Side-chain substitutions in a nanobody against uracil phosphoribosyltransferase

The target was uracil phosphoribosyltransferase from Bacteroidota.

Target sequence: MVINLSEGHSLVSNWVAELRDTEIQKDRMRFRRNLERIGEVAAYEISKILPAVDREVTTALGTANAQVLAEQPVLTTILRAGLPLHQGLLNYFDQADCAFVSAYRKHHPDGSFEIALEYYSSPDIEDRILILSDPMLATGASLVKRRSGLRYQNPELAEIIGSVLK

Starting nanobody, numbered sequentially along the chain: EVQLVESGGGVVQPGGSLRLSCAASGSYFEIIMMAWYRQAPGKQRELVALIISSGSTGSADSVKGRFTISRVNAKDTVYLQMNSLRPEDTALYYCYMEALVGSGEYEYWGQGTLVTVSS

Structure prediction before any mutation:
């Protein structure tokens, strides 16, 4: 599933326009803030497709049932360009663990290359839902290396973020 | 004008502990992330641990569970607590910071502090 937040008319369209504008993008504070804003909207949209459970809550008007997030995801980002988008996700998934990824070209003697990934995380993230924030969603080569190990438990969710930045 | 000053390196036996510190000083800046890198003789510099502005951290698999990066309430000092040190941790350790200064994003490196783990 791919959700393109910039399709249609919304404030996301305004922020994407500013990110692409050759003059406005020179304001690095605004550039980072707009990426953060996009991350916040992406968190809202992603939360709609994450597993939820029913929870009884006590309100001033009595007891109500609500569907709440079953578990927090692990917010994973490609260093360093992904950090503003990552912050936007974290502002809403504020109990999530974090992981960080470096991607680089590993050159082979025959002139070919592969995309190599190095991972940096605070806890083990085995069997966790990963949300990958990548402001420059790479070709399939980058994603293939990412699928090894514990970094991707739900790859469909990881692609939602990448489509925002087209 | 922004400067990073590391301290805390030294010689320690295997299994020992050290605490590195890095103080950032200079004109007004807004920290995006701070990190520790290391470079052993004959090897490429590698990222060891990082902390971002939110306080979230990450560390390389080779040091996970042994090294902890942290930041004190002031935004300008970061620490690397290194426990259960091994000979392969011997390296020159560099403090790194990415920060906003005025309208620009800049990278800063410290001079490095040497950690030697030997019996």

All structures, and all judgments of whether binding rose, fell or held, came from computation rather than measurement.

The first step made I32S, E105D and E107D in the starting nanobody, the initial reference. Afterwards, the target was predicted to be bound far worse. Binder I32 had rested against target R32, while binder E105 and E107 formed salt bridges with target R32 and R80, respectively. The variant could not be placed reliably. Shortening all three side chains may have weakened their hold on these arginines.

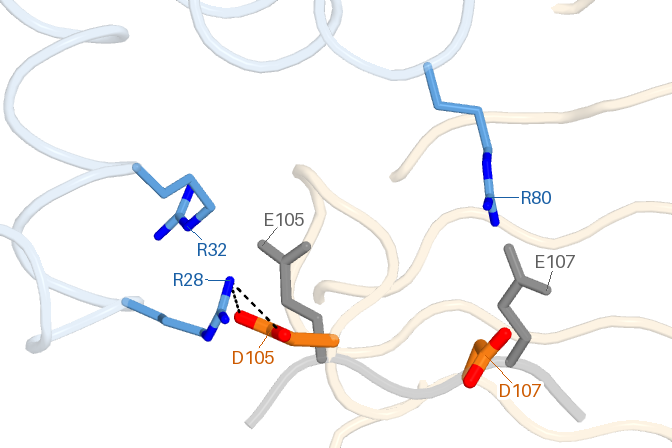
E105D and E107D with target R28, R32 and R80, showing old side chains in gray, new ones in orange and the target in blue. Here and below, any dashes link polar atoms that lie close in one sampled model; the text follows the consensus of the predictions, so the two can differ.

Against the target, the L100E and S103G variant performed far worse than the reference in the prediction. In CDR3, L100 had lain against target M29 and R32, and S103 had grazed target R28. No dependable binding mode emerged. Glutamate may have suited the methionine's nonpolar surface poorly, despite the arginine nearby.

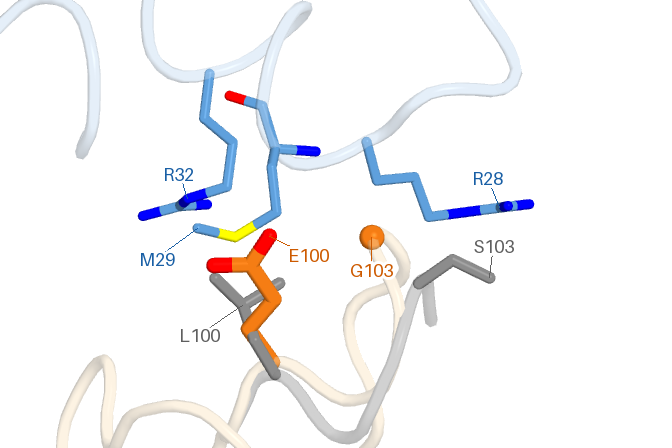
S103G and L100E overlaid on the reference pose, with target R28, M29 and R32.

With I32K, E98V and L100M, predicted binding was essentially unchanged, and the reference stayed. Binder K32 brought positive charge near target R32, V98 gave up the salt bridge to target R80, and M100 only brushed target R32. A new hydrogen bond from binder T57 to target S122, and packing of binder E107 on target R80, may have compensated.

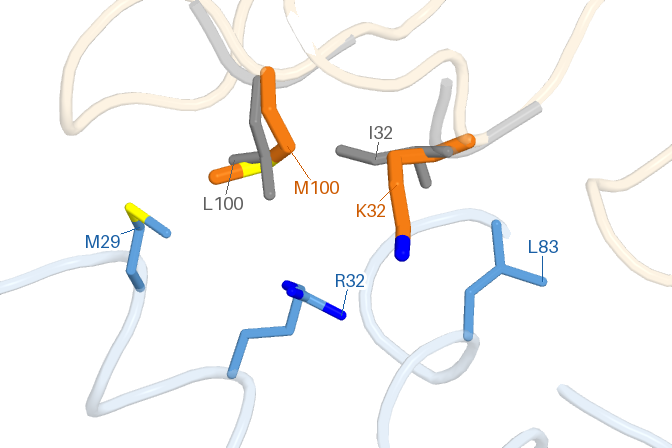
I32K and L100M with target M29, R32 and L83.

Following E98W and E107D, the target was expected to be bound better, and this variant became the reference. Binder W98 traded a salt bridge for packing against target R80 and L83, while D107 preserved its own bridge to that arginine. Binder S103 also gained contact with target D27. A broad aromatic ring can cover both arginine and leucine, a plausible advantage, although neither substitution was tested alone.

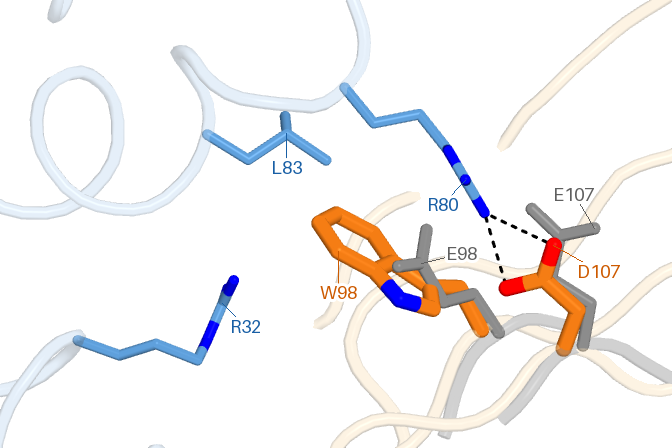
E98W and E107D with target R32, R80 and L83.

The L50H and G102Y variant fared far worse than the reference in the model. L50, in CDR2, had nestled against target L79, F100 and Y120, whereas G102 hardly reached target M29. The variant's position was uncertain. Polar histidine may have suited that hydrophobic patch badly, or tyrosine may have strained CDR3.

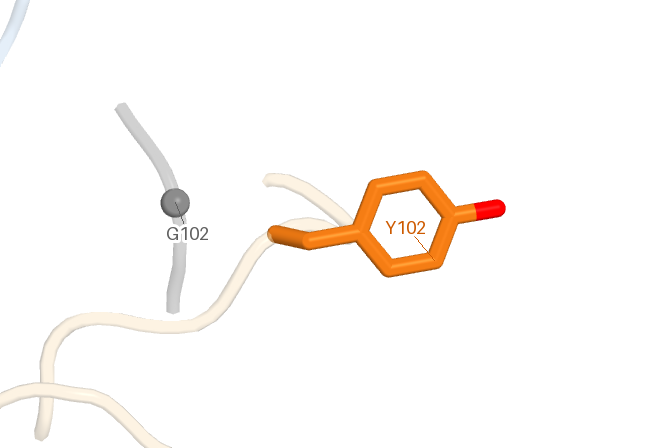
G102Y overlaid on the reference pose, with no target residue close enough to draw.

Computed binding improved with L100M, S103N and G104P, which were all carried forward. Binder M100 touched target M29 as well as R28 and R32. N103 hydrogen-bonded to target D27 and the backbone of target R28, and P104 packed against that arginine, which glycine had only skimmed. Closer fit and a stiffer CDR3 perhaps outweighed the loss of binder E105's salt bridge to target R32.

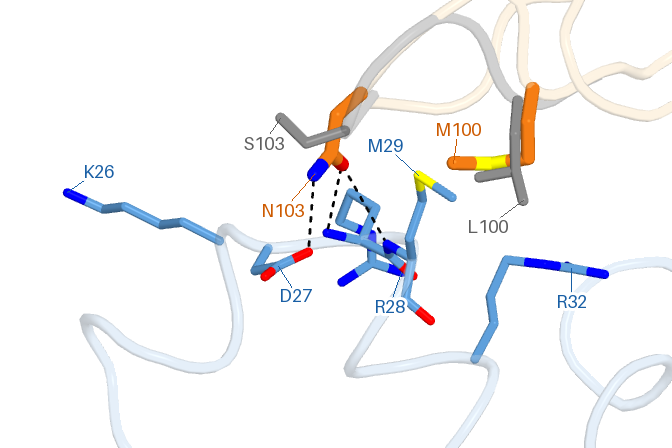
S103N and L100M with target D27, R28, M29 and R32.

After I52L, N103Y and D107N, the target was predicted to be bound far worse, and no reliable arrangement was found. Binder I52 had contacted target L83 and F100. Tyrosine removed the amide with which binder N103 engaged target D27, and neutral N107 could form no salt bridge with target R80. Any of these changes could have mattered.

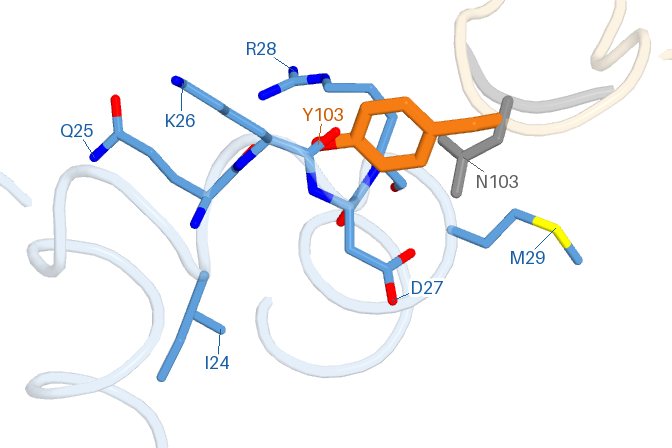
N103Y overlaid on the reference pose, with target K26, D27, R28 and M29.

The I52V, S56P and Y106E variant outperformed the reference computationally and replaced it. In CDR2, V52 kept the contacts with target L83 and F100, while P56 reached target L90 in addition to C98. Binder position 106 made no lasting contact before or after. Hydrogen bonds appeared from binder S54 to target Q87 and from binder D61 to target Y152, suggesting that CDR2 and the adjoining framework had settled more snugly.

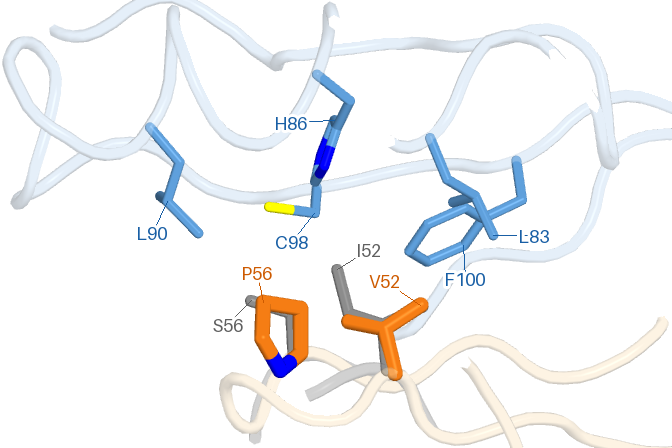
I52V and S56P with target L83, L90, C98 and F100.

Predicted binding was severely impaired by P56I, S59G and E105L. Binder I56 added contact with target F100, but G59 lost the backbone hydrogen bond to target S121, and L105 abandoned the salt bridges that glutamate had by then formed with target R28 and R32. The bonds to target Q87 and Y152 also vanished. Extra packing and a new bridge from binder E30 to target R32 apparently could not repay these losses.

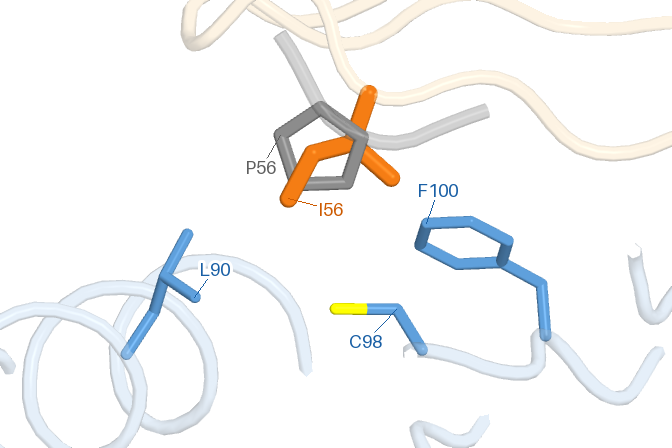
P56I with target L90, C98 and F100.

Following L50R, N103D and E105D, the target was expected to be bound far worse. The model gave no trustworthy complex, so the explanation was tentative. Binder R50 would have put charge into the hydrophobic patch of target L79, F100 and Y120. D103 risked repulsion from target D27, and D105 had less reach toward target R28 and R32.

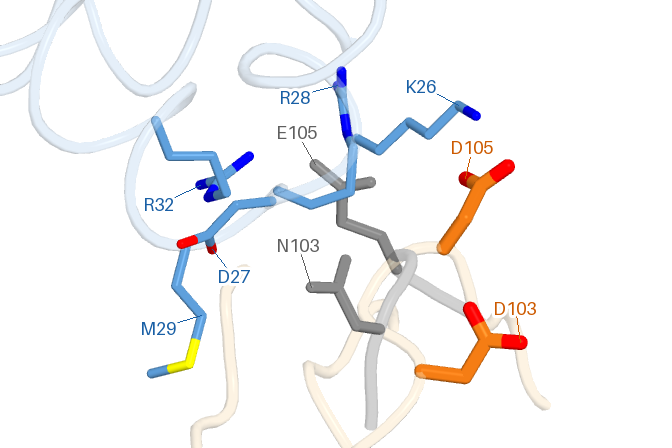
N103D and E105D overlaid on the reference pose, with target D27, R28 and R32.

The G58R, Y96R and P104D variant performed far below the reference in the prediction, with its placement unresolved. Binder G58 had lain near target F100 and Y120 to S122, where arginine might not fit. R96 replaced a hydrogen-bond partner of target R80 with a like charge, and D104 removed the ring resting on target R28.

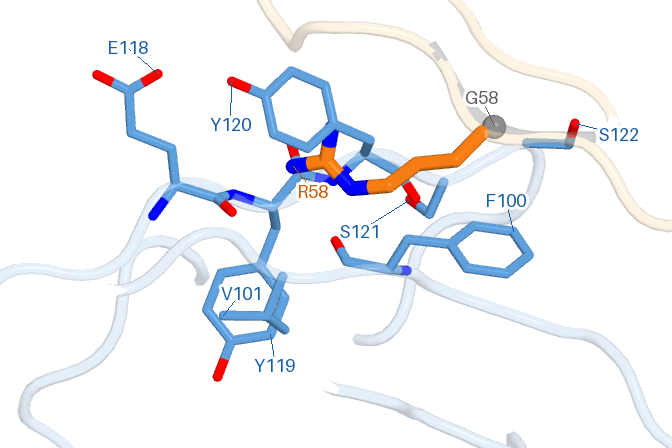
G58R overlaid on the reference pose, with target F100, Y120, S121 and S122.

E30I and I32L left computed binding about the same and were not kept. In CDR1, I30 reached target M29 where glutamate had made no stable contact, and L32 lay against target R32 as isoleucine had. Binder D61 lost its hold on target Y152, possibly cancelling any gain.

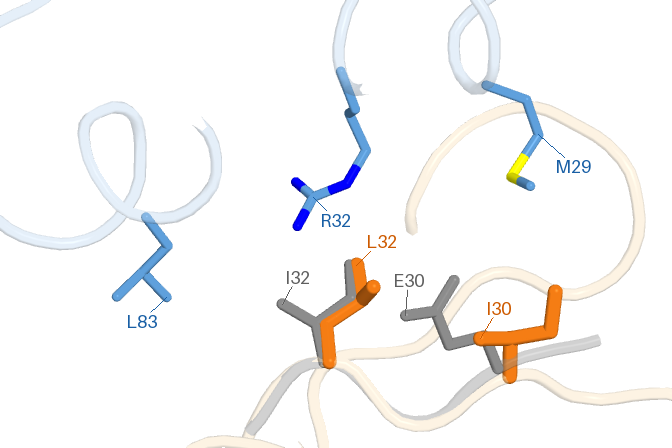
I32L and E30I with target M29, R32 and L83.

With I32K, W98Y and E106R, the target was predicted to be bound far worse. Binder Y98 still covered target R80 and L83, R106 made no persistent contact, and K32 again approached the like charge of target R32. The bonds to target Q87 and Y152 disappeared. Because I32K had earlier been tolerated with other substitutions, repulsion alone was an incomplete explanation.

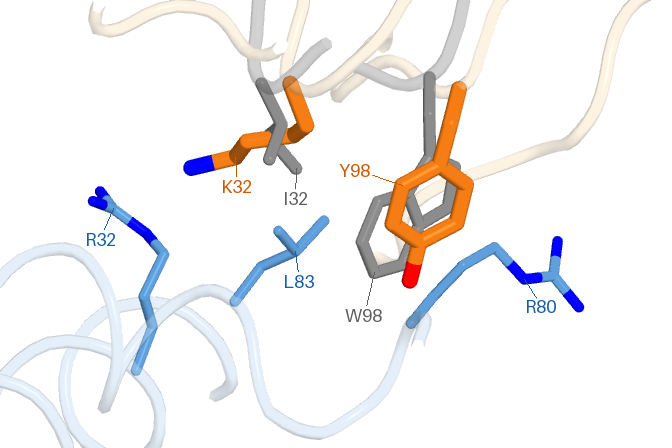
W98Y and I32K with target R32, R80 and L83.

The L50V and M100K variant did far worse than the reference in the model. Binder V50 retained target F100 but no longer reached target L79 or Y120. K100 scarcely met target M29 and stopped packing against target R28, and binder N103 lost its bond to that arginine's backbone. An underfilled patch and positive charge near arginines probably both contributed.

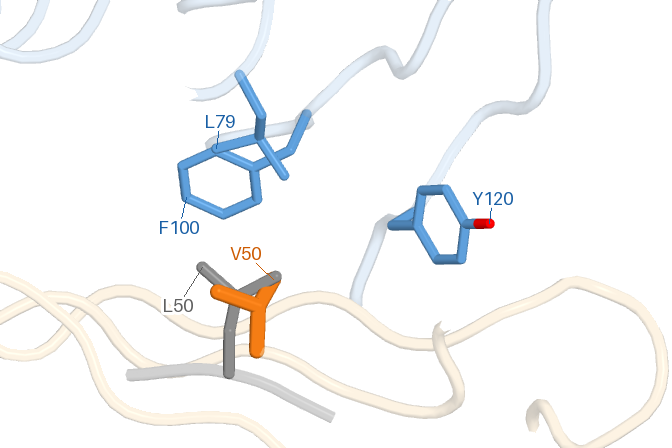
L50V with target L79, F100 and Y120.

Modelled binding was greatly impaired with I32Y, S54D and N103R, and no convincing complex formed. Binder Y32 added bulk beside target R32, D54 replaced the hydroxyl that had bonded to target Q87, and R103 would have put a long cation beside target R28. Their separate effects remained unknown.

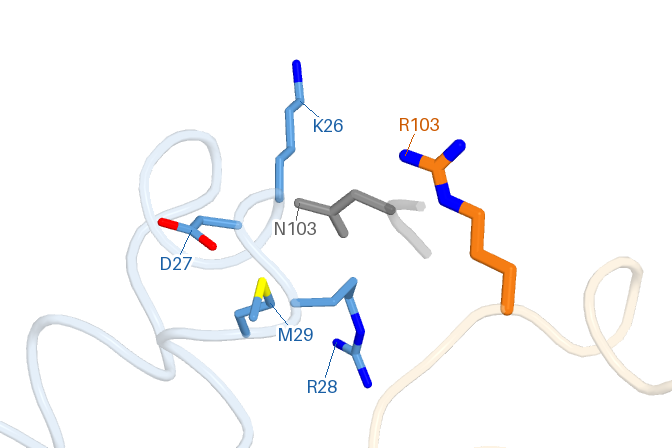
N103R overlaid on the reference pose, with target K26, D27, R28 and M29.

Following I32V and V52I, the target was expected to be bound worse. Binder V32 touched target L83 instead of R32, while I52 kept valine's partners, target L83 and F100. Binder D61 lost target Y152, and binder E105 no longer packed on target R28. The contacts did not show which substitution caused these distant shifts.

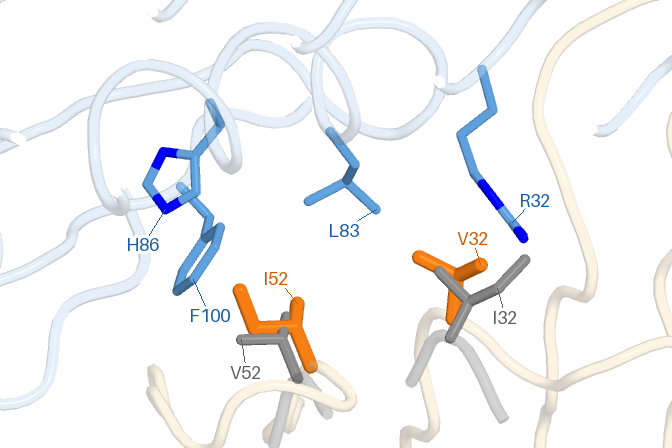
V52I and I32V with target R32, L83 and F100.

The best design therefore combined I52V, S56P, E98W, L100M, S103N, G104P, Y106E and E107D. It had a confidently modelled interface and was predicted to bind far better than the start.

Its sequence was: EVQLVESGGGVVQPGGSLRLSCAASGSYFEIIMMAWYRQAPGKQRELVALIVSSGPTGSADSVKGRFTISRVNAKDTVYLQMNSLRPEDTALYYCYMWAMVGNPEEDYWGQGTLVTVSS

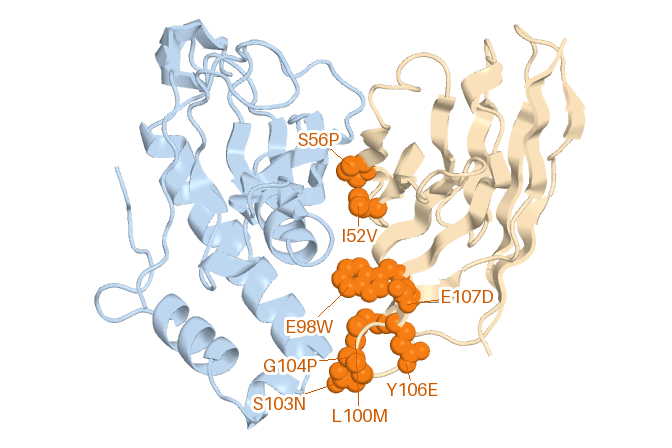
The whole final complex, with the target pale blue, the binder pale orange and side chains differing from the start as orange spheres.

Overall, with substitutions always tested in groups, the predictions favored nonpolar binder residues over the target's hydrophobic surface: leucine at 50 against target L79, F100 and Y120, valine at 52 against target L83 and F100, and proline at 56 against target L90 and C98. Binder S54, S59 and D61 supplied hydrogen bonds around this patch.

At target R80, they favored binder W98 for packing, Y96 for hydrogen bonding and an acid at 107. Along target D27 to R32, they favored binder M100, N103, P104 and E105, with isoleucine or leucine at 32. They disfavored combinations that made binder position 50 smaller or polar, put charge at 100, placed bulk or charge at 103, or removed the glutamate at 105 or the acid at 107.